# Reading a Nanobody Interface, One Variant at a Time

The target is a cupin domain-containing protein from Oceanospirillaceae.

Target sequence: MTRIDLIKMEGARVARISLAPGEISPNHYHTEVVENVVCLAGKLEIRFDDSSKTEVLVPGNIYEIKPEEPHFLINLCDSTSEYLLVQKGAYDFVPAQ

Starting nanobody, numbered sequentially along the chain: QVQLVESGGGLVQAGGSLRLSCAASGFTVRDYEMYWYRQAPGKEREWVAAISANPDFGEYADSVKGRFTISRDNAKNTVYLQMNSLKPEDTAVYYCYVWVNRDYWGQGTQVTVSA

A model of the two together, with the target as the first chain:
Amino acid sequence: MTRIDLIKMEGARVARISLAPGEISPNHYHTEVVENVVCLAGKLEIRFDDSSKTEVLVPGNIYEIKPEEPHFLINLCDSTSEYLLVQKGAYDFVPAQ
Amino acid sequence: QVQLVESGGGLVQAGGSLRLSCAASGFTVRDYEMYWYRQAPGKEREWVAAISANPDFGEYADSVKGRFTISRDNAKNTVYLQMNSLKPEDTAVYYCYVWVNRDYWGQGTQVTVSA
Repeated sequence: MTRIDLIKMEGARVARISLAPGEISPNHYHTEVVENVVCLAGKLEIRFDDSSKTEVLVPGNIYEIKPEEPHFLINLCDSTSEYLLVQKGAYDFVPAQ
Repeated sequence: QVQLVESGGGLVQAGGSLRLSCAASGFTVRDYEMYWYRQAPGKEREWVAAISANPDFGEYADSVKGRFTISRDNAKNTVYLQMNSLKPEDTAVYYCYVWVNRDYWGQGTQVTVSA
């Protein structure tokens, strides 16, 4: 997983993230941050700890992840997928199991 | 094999200072966002600080802003947490954390701040 930070300031982070085939992001949540995932390339799945909820993203799709929702992303393609991660709110990072 | 080993914890009076170290092996700390967490007895583990891989940019929980500083020494492959103006509520086990291809945690180091 590669990460390029575009904006880092109090209350806001914006990063471009690339996932290789079969690669995943950390399973985690934030207590106050609202995340927007913008698919830029490839095909992504957002998986939540609540197994009744998944979201598939293709380029141009946007999904908002609320605080207190443990989740991770997985690349569904045989090539690199990329997304923009837009975070607003008081930052923290809580790894989930 | 990725390993994280914390040290530098101990007993200190309120208002005192400690520096925690997280010695890393199996990866290069320069290339990864590194984190500190803490867990007080009977409480959930909470995020304390993070330091970006590039640029070196530290972020802090509101409860520690202005008192704690996260840093790294790439030559020693080590991350630090400088803790100043310690309060009894800072008493916890402190953990170093990184995501490389999965999550890795250290064993933790105890910090106890007496009134």

Everything here is computed, not measured: a model predicts the structures, and its judgement of each interface, not a laboratory assay, decides how every variant ranks.

## CDR1 and CDR2 beside the charged strand

Problem: Two CDR2 positions change together. Asn54Lys swaps a neutral side chain for a positive one, and Glu59Asp shortens an acid while keeping its charge. How does the variant compare with the starting design?

Solution: It ranks about level, so the incumbent stays. Glu59 forms a salt bridge with target Arg13 and packs against target Tyr91; Asp59 bridges both Lys8 and Arg13 but gives up Tyr91. Lys54 contributes only a backbone hydrogen bond with target Asp5. Nearby, binder Glu33 trades its salt bridge with Lys8 for one with Arg3. Keeping an acid at 59 probably preserves the main attraction to this basic patch.

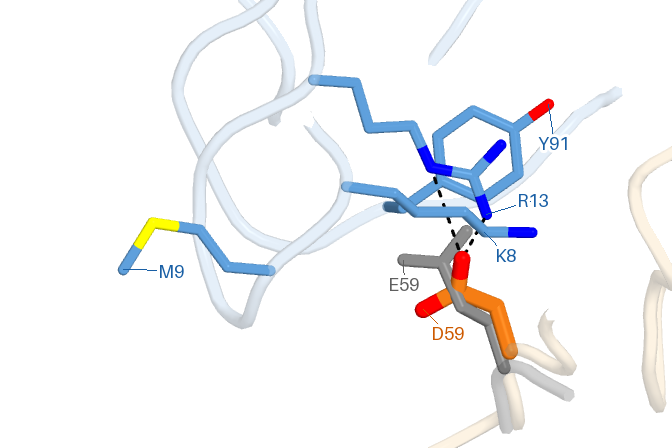
Close-up of Glu59Asp, with the old side chain in gray, the new one in orange and target residues Lys8, Met9, Arg13 and Tyr91 in blue. Throughout, dashed lines are the polar contacts of just the one model drawn; only those that persist from model to model count as bonds in the text.

Problem: In CDR1, Glu33Gln replaces an acid with its neutral amide. In CDR2, Pro55Leu replaces a rigid proline with a longer, greasy side chain. What do the two do together?

Solution: The variant ranks higher, and both changes are carried forward. Glu33 had salt bridges with target Lys8 and Arg13; Gln33 instead hydrogen-bonds to Lys8 and Tyr91. Pro55 had no steady contact, whereas Leu55 packs against Asp5, Ile7 and Lys8. Binder Asn54 also gains contacts with Ile4 and Asp5, including a side-chain hydrogen bond to the backbone of Asp5. The new hydrophobic contact at 55 may help, but the pair is not separated.

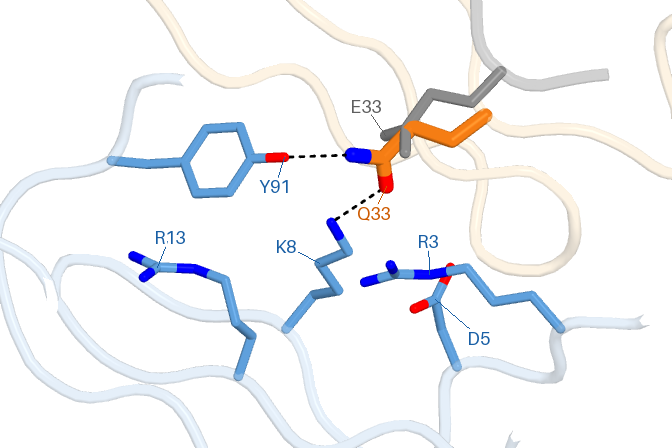
Close-up of Glu33Gln, with target residues Arg3, Asp5, Lys8, Arg13 and Tyr91.

Problem: Both changes now fall in CDR1. Gln33Asn shortens the amide side chain, and Tyr35Leu exchanges an aromatic ring for an aliphatic group. Does the incumbent hold its place?

Solution: It does; the variant underperforms in silico. Gln33's hydrogen bonds to target Lys8 and Tyr91 disappear, and Asn33 makes only marginal contact with Arg3 and Asp5. Leu35 still packs against target Phe93, as Tyr35 did. The shorter reach of asparagine is a plausible reason, though the lost ring could also contribute.

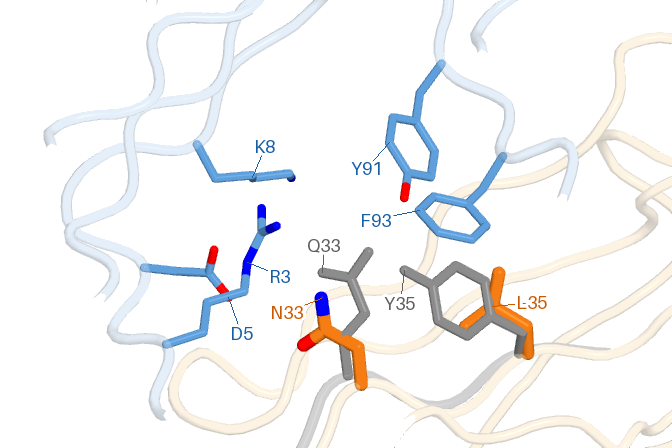
Close-up of Gln33Asn and Tyr35Leu, with target residues Arg3, Asp5, Lys8, Tyr91 and Phe93.

## The CDR2 turn

Problem: Ser52Lys puts a long, positive side chain where a small polar one sits, and Asn54Leu replaces an amide with a hydrophobic group. How does this variant fare?

Solution: It ranks far lower, and the incumbent is kept. Ser52 hydrogen-bonds to target Asp5 and packs against Lys8, while Asn54 packs against Ile4 and Asp5 and hydrogen-bonds to Asp5's backbone. The model cannot place the variant reliably, so its new contacts are unknown. One likely cost is that leucine's side chain cannot replace asparagine's hydrogen bond.

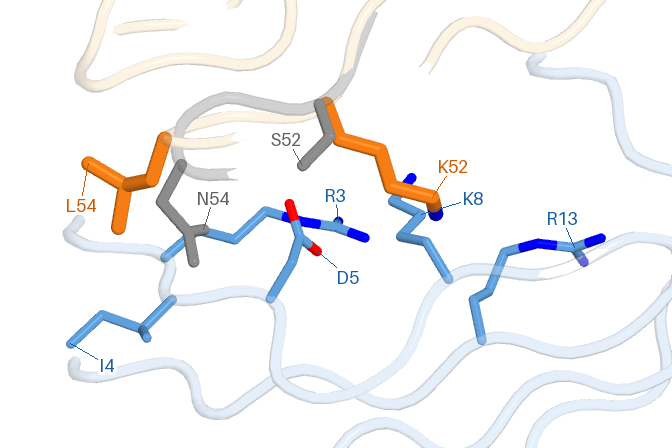
Close-up of Ser52Lys and Asn54Leu, with the variant laid onto the earlier design's pose beside target residues Arg3, Ile4, Asp5, Lys8 and Arg13.

Problem: Ser52Asn is a gentler change, from one neutral polar residue to a somewhat larger one. It comes with Val100Phe, which adds an aromatic ring in CDR3. Is the milder change at 52 accepted?

Solution: The pair is predicted to destabilize the complex strongly, so neither change is kept. Ser52 has the same contacts with target Asp5 and Lys8 as before, and Val100 only grazes Met1. Again the variant has no trustworthy placement. Asparagine can still hydrogen-bond, so lost polarity is not an obvious explanation, and the contacts cannot say which change matters more.

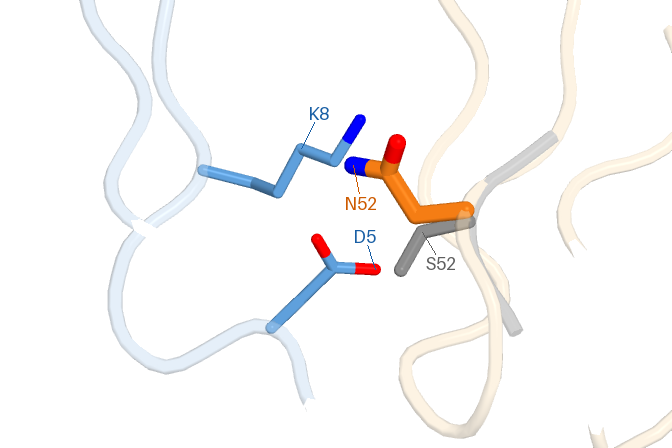
Close-up of Ser52Asn, with the variant laid onto the earlier design's pose beside target residues Asp5 and Lys8.

Problem: Ser52Tyr introduces a bulky aromatic ring, while Leu55Ser removes most of a hydrophobic side chain. Where does that leave the variant?

Solution: Far below the incumbent, which remains in place. The contacts at stake are Ser52's with target Asp5 and Lys8, and Leu55's packing against Asp5, Ile7 and Lys8. No dependable pose shows what replaces them. Small, polar serine is probably a poor substitute for leucine beside Ile7, but tyrosine's bulk at 52 may matter as much.

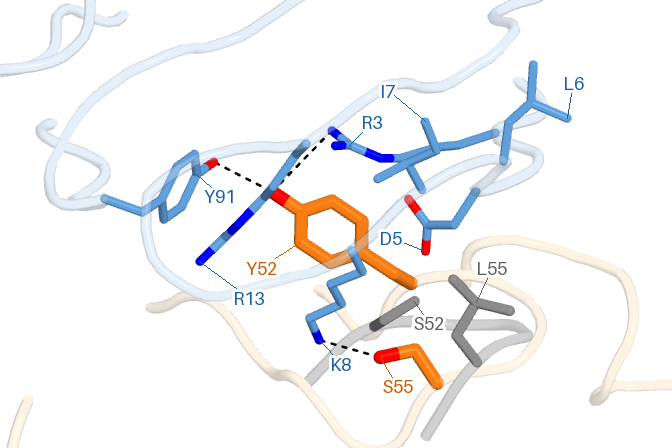
Close-up of Ser52Tyr and Leu55Ser, with target residues including Arg3, Asp5, Ile7, Lys8, Arg13 and Tyr91.

## CDR1 opposite the target's aromatic residues

Problem: Tyr35Thr replaces an aromatic side chain in CDR1 with a small polar one. Val100Leu slightly enlarges a hydrophobic residue in CDR3. What happens to the ranking?

Solution: It falls a long way, and the incumbent is unchanged. Tyr35 packs against target Phe93; Val100 has only a fleeting contact with Met1. The variant's own pose is too uncertain to read. Threonine has no ring to offer Phe93, which may account for part of the drop, although Val100Leu is not tested alone.

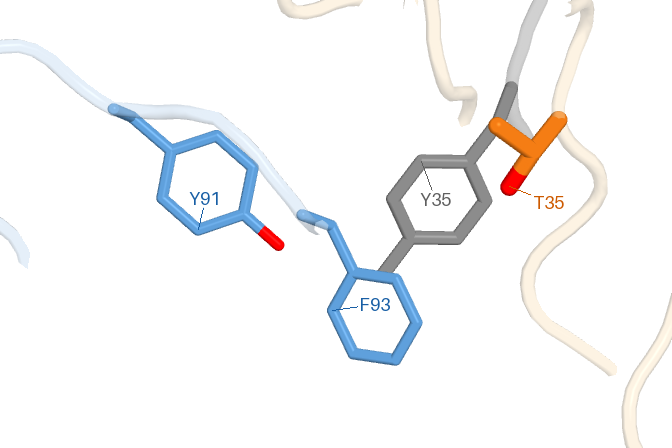
Close-up of Tyr35Thr, with target residues Tyr91 and Phe93.

Problem: Tyr35Phe keeps the ring but removes its hydroxyl. Alongside it, Tyr32Ala trims another CDR1 aromatic to a methyl group. Does the combination help or hurt?

Solution: This variant outperforms the incumbent in silico, and both changes move forward. Phe35 packs against target Tyr91 as well as Phe93, where Tyr35 touched only Phe93. Tyr32 made marginal contact with Met1, and Ala32 makes none. Gln33 now hydrogen-bonds to and packs against Arg3, losing its bond to Lys8, and Ser52 packs against Asp5. A purely hydrophobic ring plausibly suits the aromatic pair, but the credit remains shared.

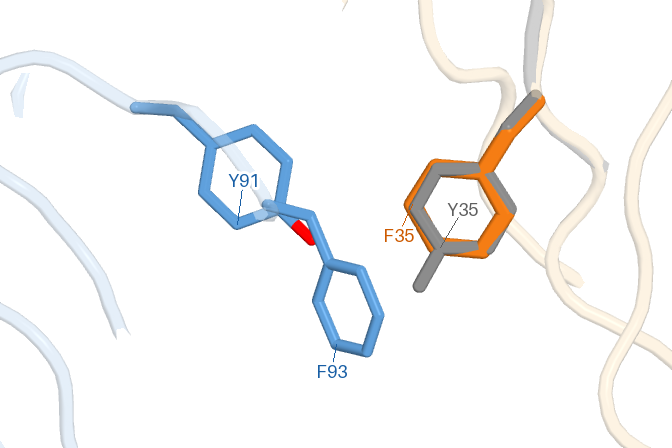
Close-up of Tyr35Phe, with target residues Tyr91 and Phe93.

## The tip of CDR2 along the strand

Problem: Asn54Phe trades an amide for a large hydrophobic ring, and Leu55Ile swaps one aliphatic side chain for another of the same size but different shape. Can the tip of CDR2 absorb both?

Solution: Apparently not: the variant ranks far lower and is set aside. Asn54's contacts with target Ile4 and Asp5 give way to a glancing one between Phe54 and Arg3. Leu55 packs against Asp5 and Lys8, but Ile55 only skims Lys8. Gln33 loses its hydrogen bond to Arg3, and Phe35 its packing on Tyr91. Phenylalanine cannot supply Asn54's side-chain hydrogen bond, a likely part of the loss.

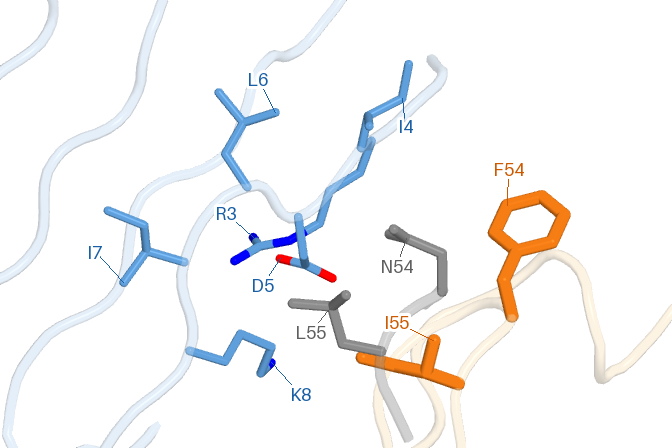
Close-up of Asn54Phe and Leu55Ile, with target residues Arg3, Ile4, Asp5, Leu6, Ile7 and Lys8.

Problem: Asn54His keeps a polar side chain but makes it a ring, and Leu55Phe enlarges the hydrophobic group. Does retaining polarity at 54 and greasiness at 55 change the picture?

Solution: The complex is again predicted to be much less stable, and the incumbent stands. His54 makes only slight contact with target Arg3, and Phe55 only slight contact with Asp5. The hydrogen bond from Asn54 to Asp5's backbone is gone, as are Gln33's to Arg3 and Phe35's packing on Tyr91. General polarity at 54 and hydrophobicity at 55 seem insufficient; size may matter too.

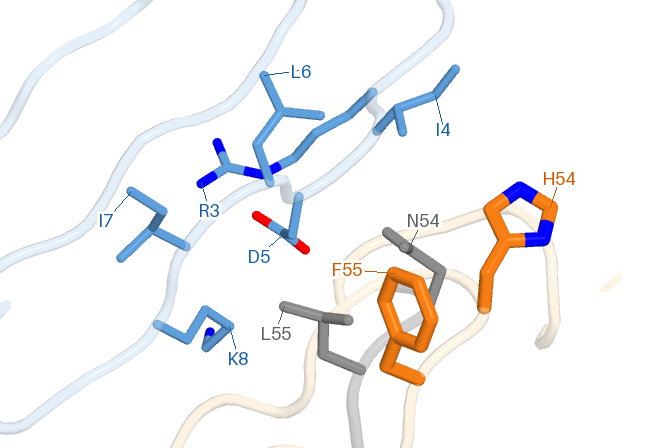
Close-up of Asn54His and Leu55Phe, with target residues Arg3, Ile4, Asp5, Leu6, Ile7 and Lys8.

Problem: Phe35Leu removes a ring from CDR1, while Phe57Trp installs a larger one in CDR2. Which way does the balance tip?

Solution: Neither way. The variant is roughly on a par with the incumbent and is not adopted. Leu35 keeps its packing on target Phe93 but loses Tyr91; Trp57 packs against Lys8 and Met9, just as Phe57 did. Both replacements remain hydrophobic, which may be why the change is tolerated.

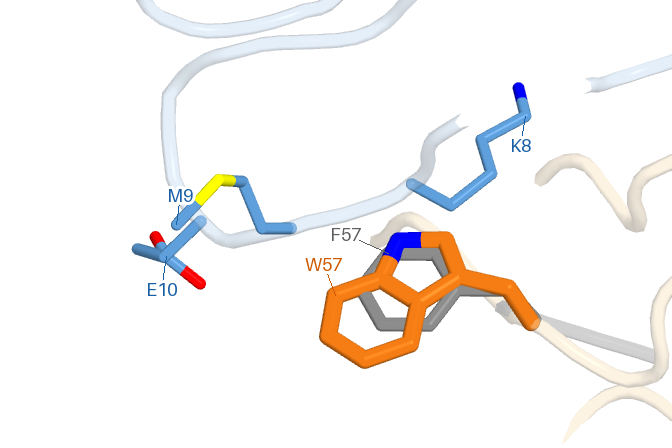
Close-up of Phe57Trp, with target residues Lys8, Met9 and Glu10.

Problem: Ser52Val replaces a hydroxyl-bearing side chain with a hydrophobic one, and Phe57Tyr adds a hydroxyl to a ring. How well do these modest changes work?

Solution: Poorly, by prediction: the variant ranks far below the incumbent, which is retained. Val52 still packs against target Asp5 and Lys8, while Tyr57 keeps Lys8 but loses Met9. The larger disturbance is next door, where Ala53 loses a backbone hydrogen bond to Asp5 and Asn54 loses both its packing on Asp5 and its side-chain bond to that residue's backbone. Losing these polar contacts probably hurts, but which change causes it is unclear.

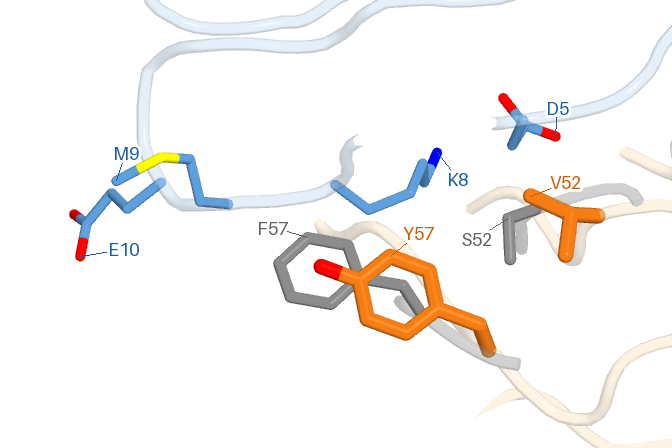
Close-up of Ser52Val and Phe57Tyr, with target residues Asp5, Lys8, Met9 and Glu10.

## Between CDR2 and CDR3

Problem: Ala53Gly removes a methyl group in CDR2. Tyr97Asp replaces an aromatic residue in CDR3 with a small, negatively charged one. What is the effect?

Solution: The variant ranks far lower, leaving the incumbent as it was. Ala53 gives a backbone hydrogen bond to target Asp5, and Tyr97 packs against Phe93; the variant's pose is too unsure to show what survives. A charged aspartate is a poor chemical match for Phe93, a likely contributor, though the glycine cannot be cleared.

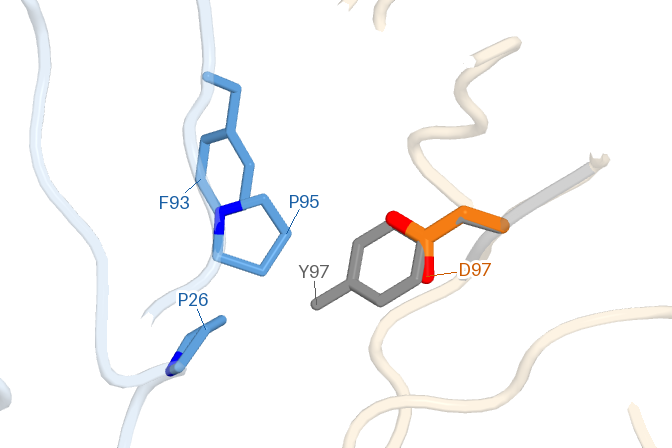
Close-up of Tyr97Asp, with the variant laid onto the earlier design's pose beside target residues Pro26, Phe93 and Pro95.

Problem: Position 53 changes again, this time by Ala53Thr, which adds a hydroxyl and some bulk. In CDR3, Asp103Gln replaces an acid with a longer, neutral amide. Does the pair earn a place?

Solution: Yes, it ranks higher, and both changes are carried forward. Thr53 keeps the backbone hydrogen bond to target Asp5, while its side chain adds hydrogen bonds to Asp5 and to the backbone of Arg3 and packs against Arg3. Asp103 had no steady contact; Gln103 brushes Pro95 and Gln97. Threonine's hydroxyl is the likelier source of the gain, but the two are not tested apart.

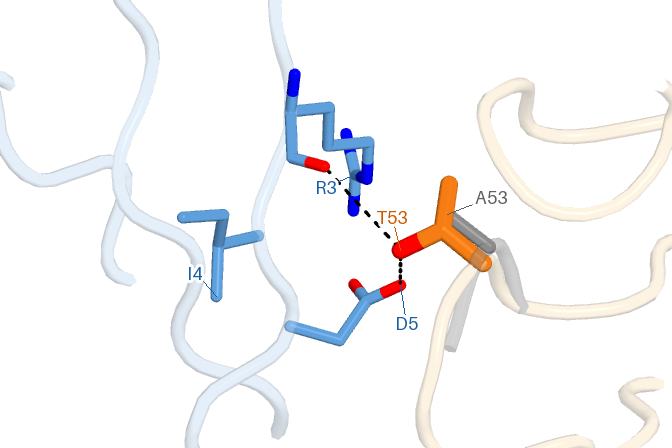
Close-up of Ala53Thr, with target residues Arg3, Ile4 and Asp5.

Problem: Glu59Tyr exchanges an acid in CDR2 for a neutral aromatic, and Gln103Tyr puts another aromatic in CDR3. Can rings do the work here?

Solution: Not in this prediction, where the variant falls far behind and the incumbent holds. Glu59 forms a salt bridge with target Arg13 and packs against Lys8 and Tyr91. Gln103 has only slight contacts with Pro95 and Gln97. The new pose is unreliable, but neutral tyrosine cannot form the salt bridge, a probable cost.

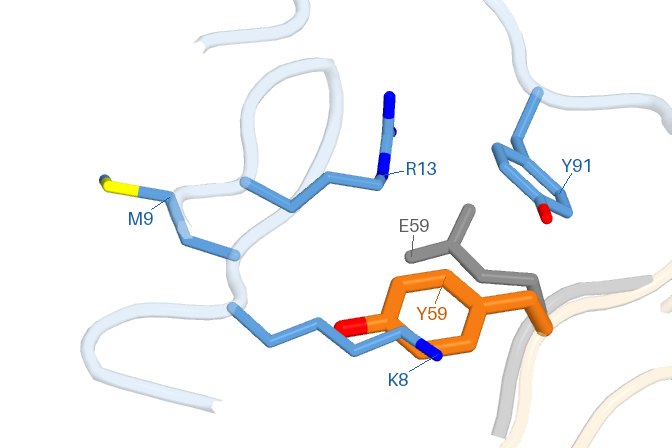
Close-up of Glu59Tyr, with the variant laid onto the earlier design's pose beside target residues Lys8, Met9, Arg13 and Tyr91.

Problem: Ile51Gly strips the side chain from a CDR2 residue, and Trp99Ile replaces the largest aromatic in CDR3 with a smaller aliphatic. How much does the design depend on them?

Solution: Heavily, as a pair: the variant is predicted to destabilize the complex by a wide margin and is rejected. Trp99 packs against target Met1, Ile24, Ser25 and Pro26; Ile99 keeps Met1 and Pro26, gains Phe93 and loses the other two. Position 51 has no steady target contact either way. Gln33 loses its hydrogen bond to Tyr91, and Leu55 its packing on Ile7. Isoleucine's smaller surface may explain some of this, but glycine's share is unknown.

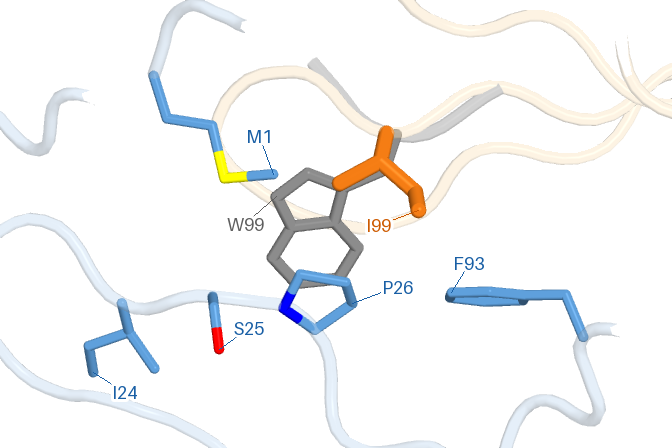
Close-up of Trp99Ile, with target residues Met1, Ile24, Ser25, Pro26 and Phe93.

Problem: Ser52Arg offers a long positive side chain close to target Asp5, and Leu55Asn turns a hydrophobic position polar. Does the opposite charge pay off?

Solution: No benefit appears; the variant ranks far lower and the incumbent survives. Ser52 packs against Asp5, and Leu55 against Asp5 and Ile7, but the variant has no pose firm enough to compare. Polar asparagine probably suits Ile7 less well than leucine does, while arginine's bulk could also be at fault.

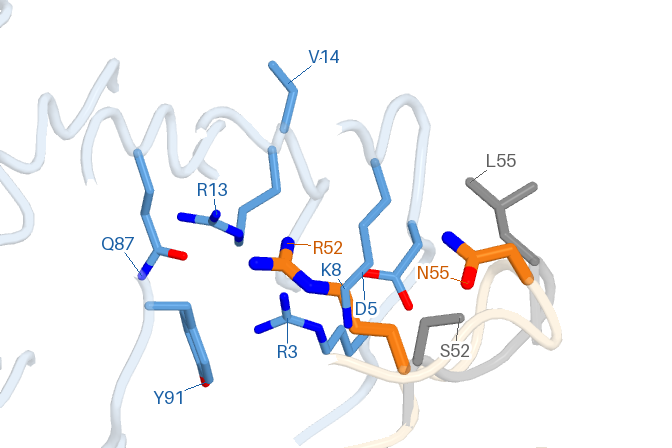
Close-up of Ser52Arg and Leu55Asn, with the variant laid onto the earlier design's pose beside target residues including Arg3, Asp5, Lys8, Arg13 and Tyr91.

Problem: Phe57Leu and Tyr97Asn each remove an aromatic ring, one from CDR2 and one from CDR3. Are the rings dispensable?

Solution: Not both at once: the variant underperforms by a large margin and is dropped. Leu57 still packs against target Lys8, as Phe57 did, and Gly58 gains a backbone hydrogen bond to that residue. Tyr97, however, packs against Phe93 and Pro95, and Asn97 has no steady contact. Losing that hydrophobic contact is the most visible explanation.

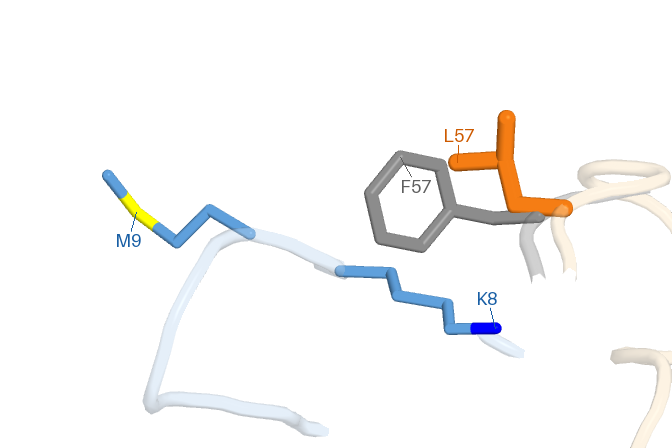
Close-up of Phe57Leu, with target residues Lys8 and Met9.

The overall best is therefore the variant that brought in Ala53Thr and Asp103Gln, on top of Glu33Gln, Pro55Leu, Tyr32Ala and Tyr35Phe. It ranks far higher than the starting design, with a confidently predicted interface, though whether it really binds is unknown.

Final nanobody: QVQLVESGGGLVQAGGSLRLSCAASGFTVRDAQMFWYRQAPGKEREWVAAISTNLDFGEYADSVKGRFTISRDNAKNTVYLQMNSLKPEDTAVYYCYVWVNRQYWGQGTQVTVSA

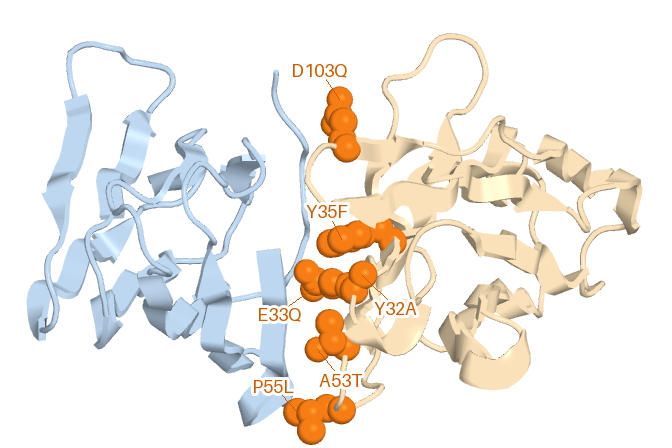
The whole final complex, with the target in pale blue, the binder in pale orange and the side chains that differ from the start as orange spheres.

## What this target wants from a binder

The predictions favor a polar CDR2 turn against target Arg3 and Asp5. Ser52 is best left alone: lysine, asparagine, tyrosine, valine and arginine all appear in variants that rank far lower, always with a partner change. Thr53 adds side-chain hydrogen bonds, and Asn54 bonds to Asp5's backbone. Leucine, phenylalanine and histidine at 54 all accompany large drops; lysine ranks level, but only in the starting design.

Beside that turn, Leu55 gives hydrophobic contact near Ile7. Serine, isoleucine, phenylalanine and asparagine there all come with heavy losses, though never alone. Position 59 wants an acid facing Arg13: aspartate holds level, while tyrosine appears in a much weaker variant. Gln33 offers hydrogen bonds to Arg3 and Tyr91, and shortening it to asparagine looks risky.

Around Tyr91, Phe93 and Pro95, the predictions favor hydrophobic and aromatic side chains. Phe35 serves well, and leucine can be tolerated, but threonine looks poor. Tyr97 should not become small and polar or charged, and Trp99 covers the patch from Met1 to Pro26. At 57, phenylalanine or tryptophan seems acceptable, while tyrosine and leucine remain in doubt because their partners may be to blame. Framework residues Tyr37, Trp47 and Trp105 also touch this region, but no variant tests them.

Above all, avoid bulk at 52, lost hydrogen bonding at 54, a lost acid at 59 and a lost ring at 97. Because every variant pairs two changes, these are well-supported suspicions, and single changes would be the way to test them.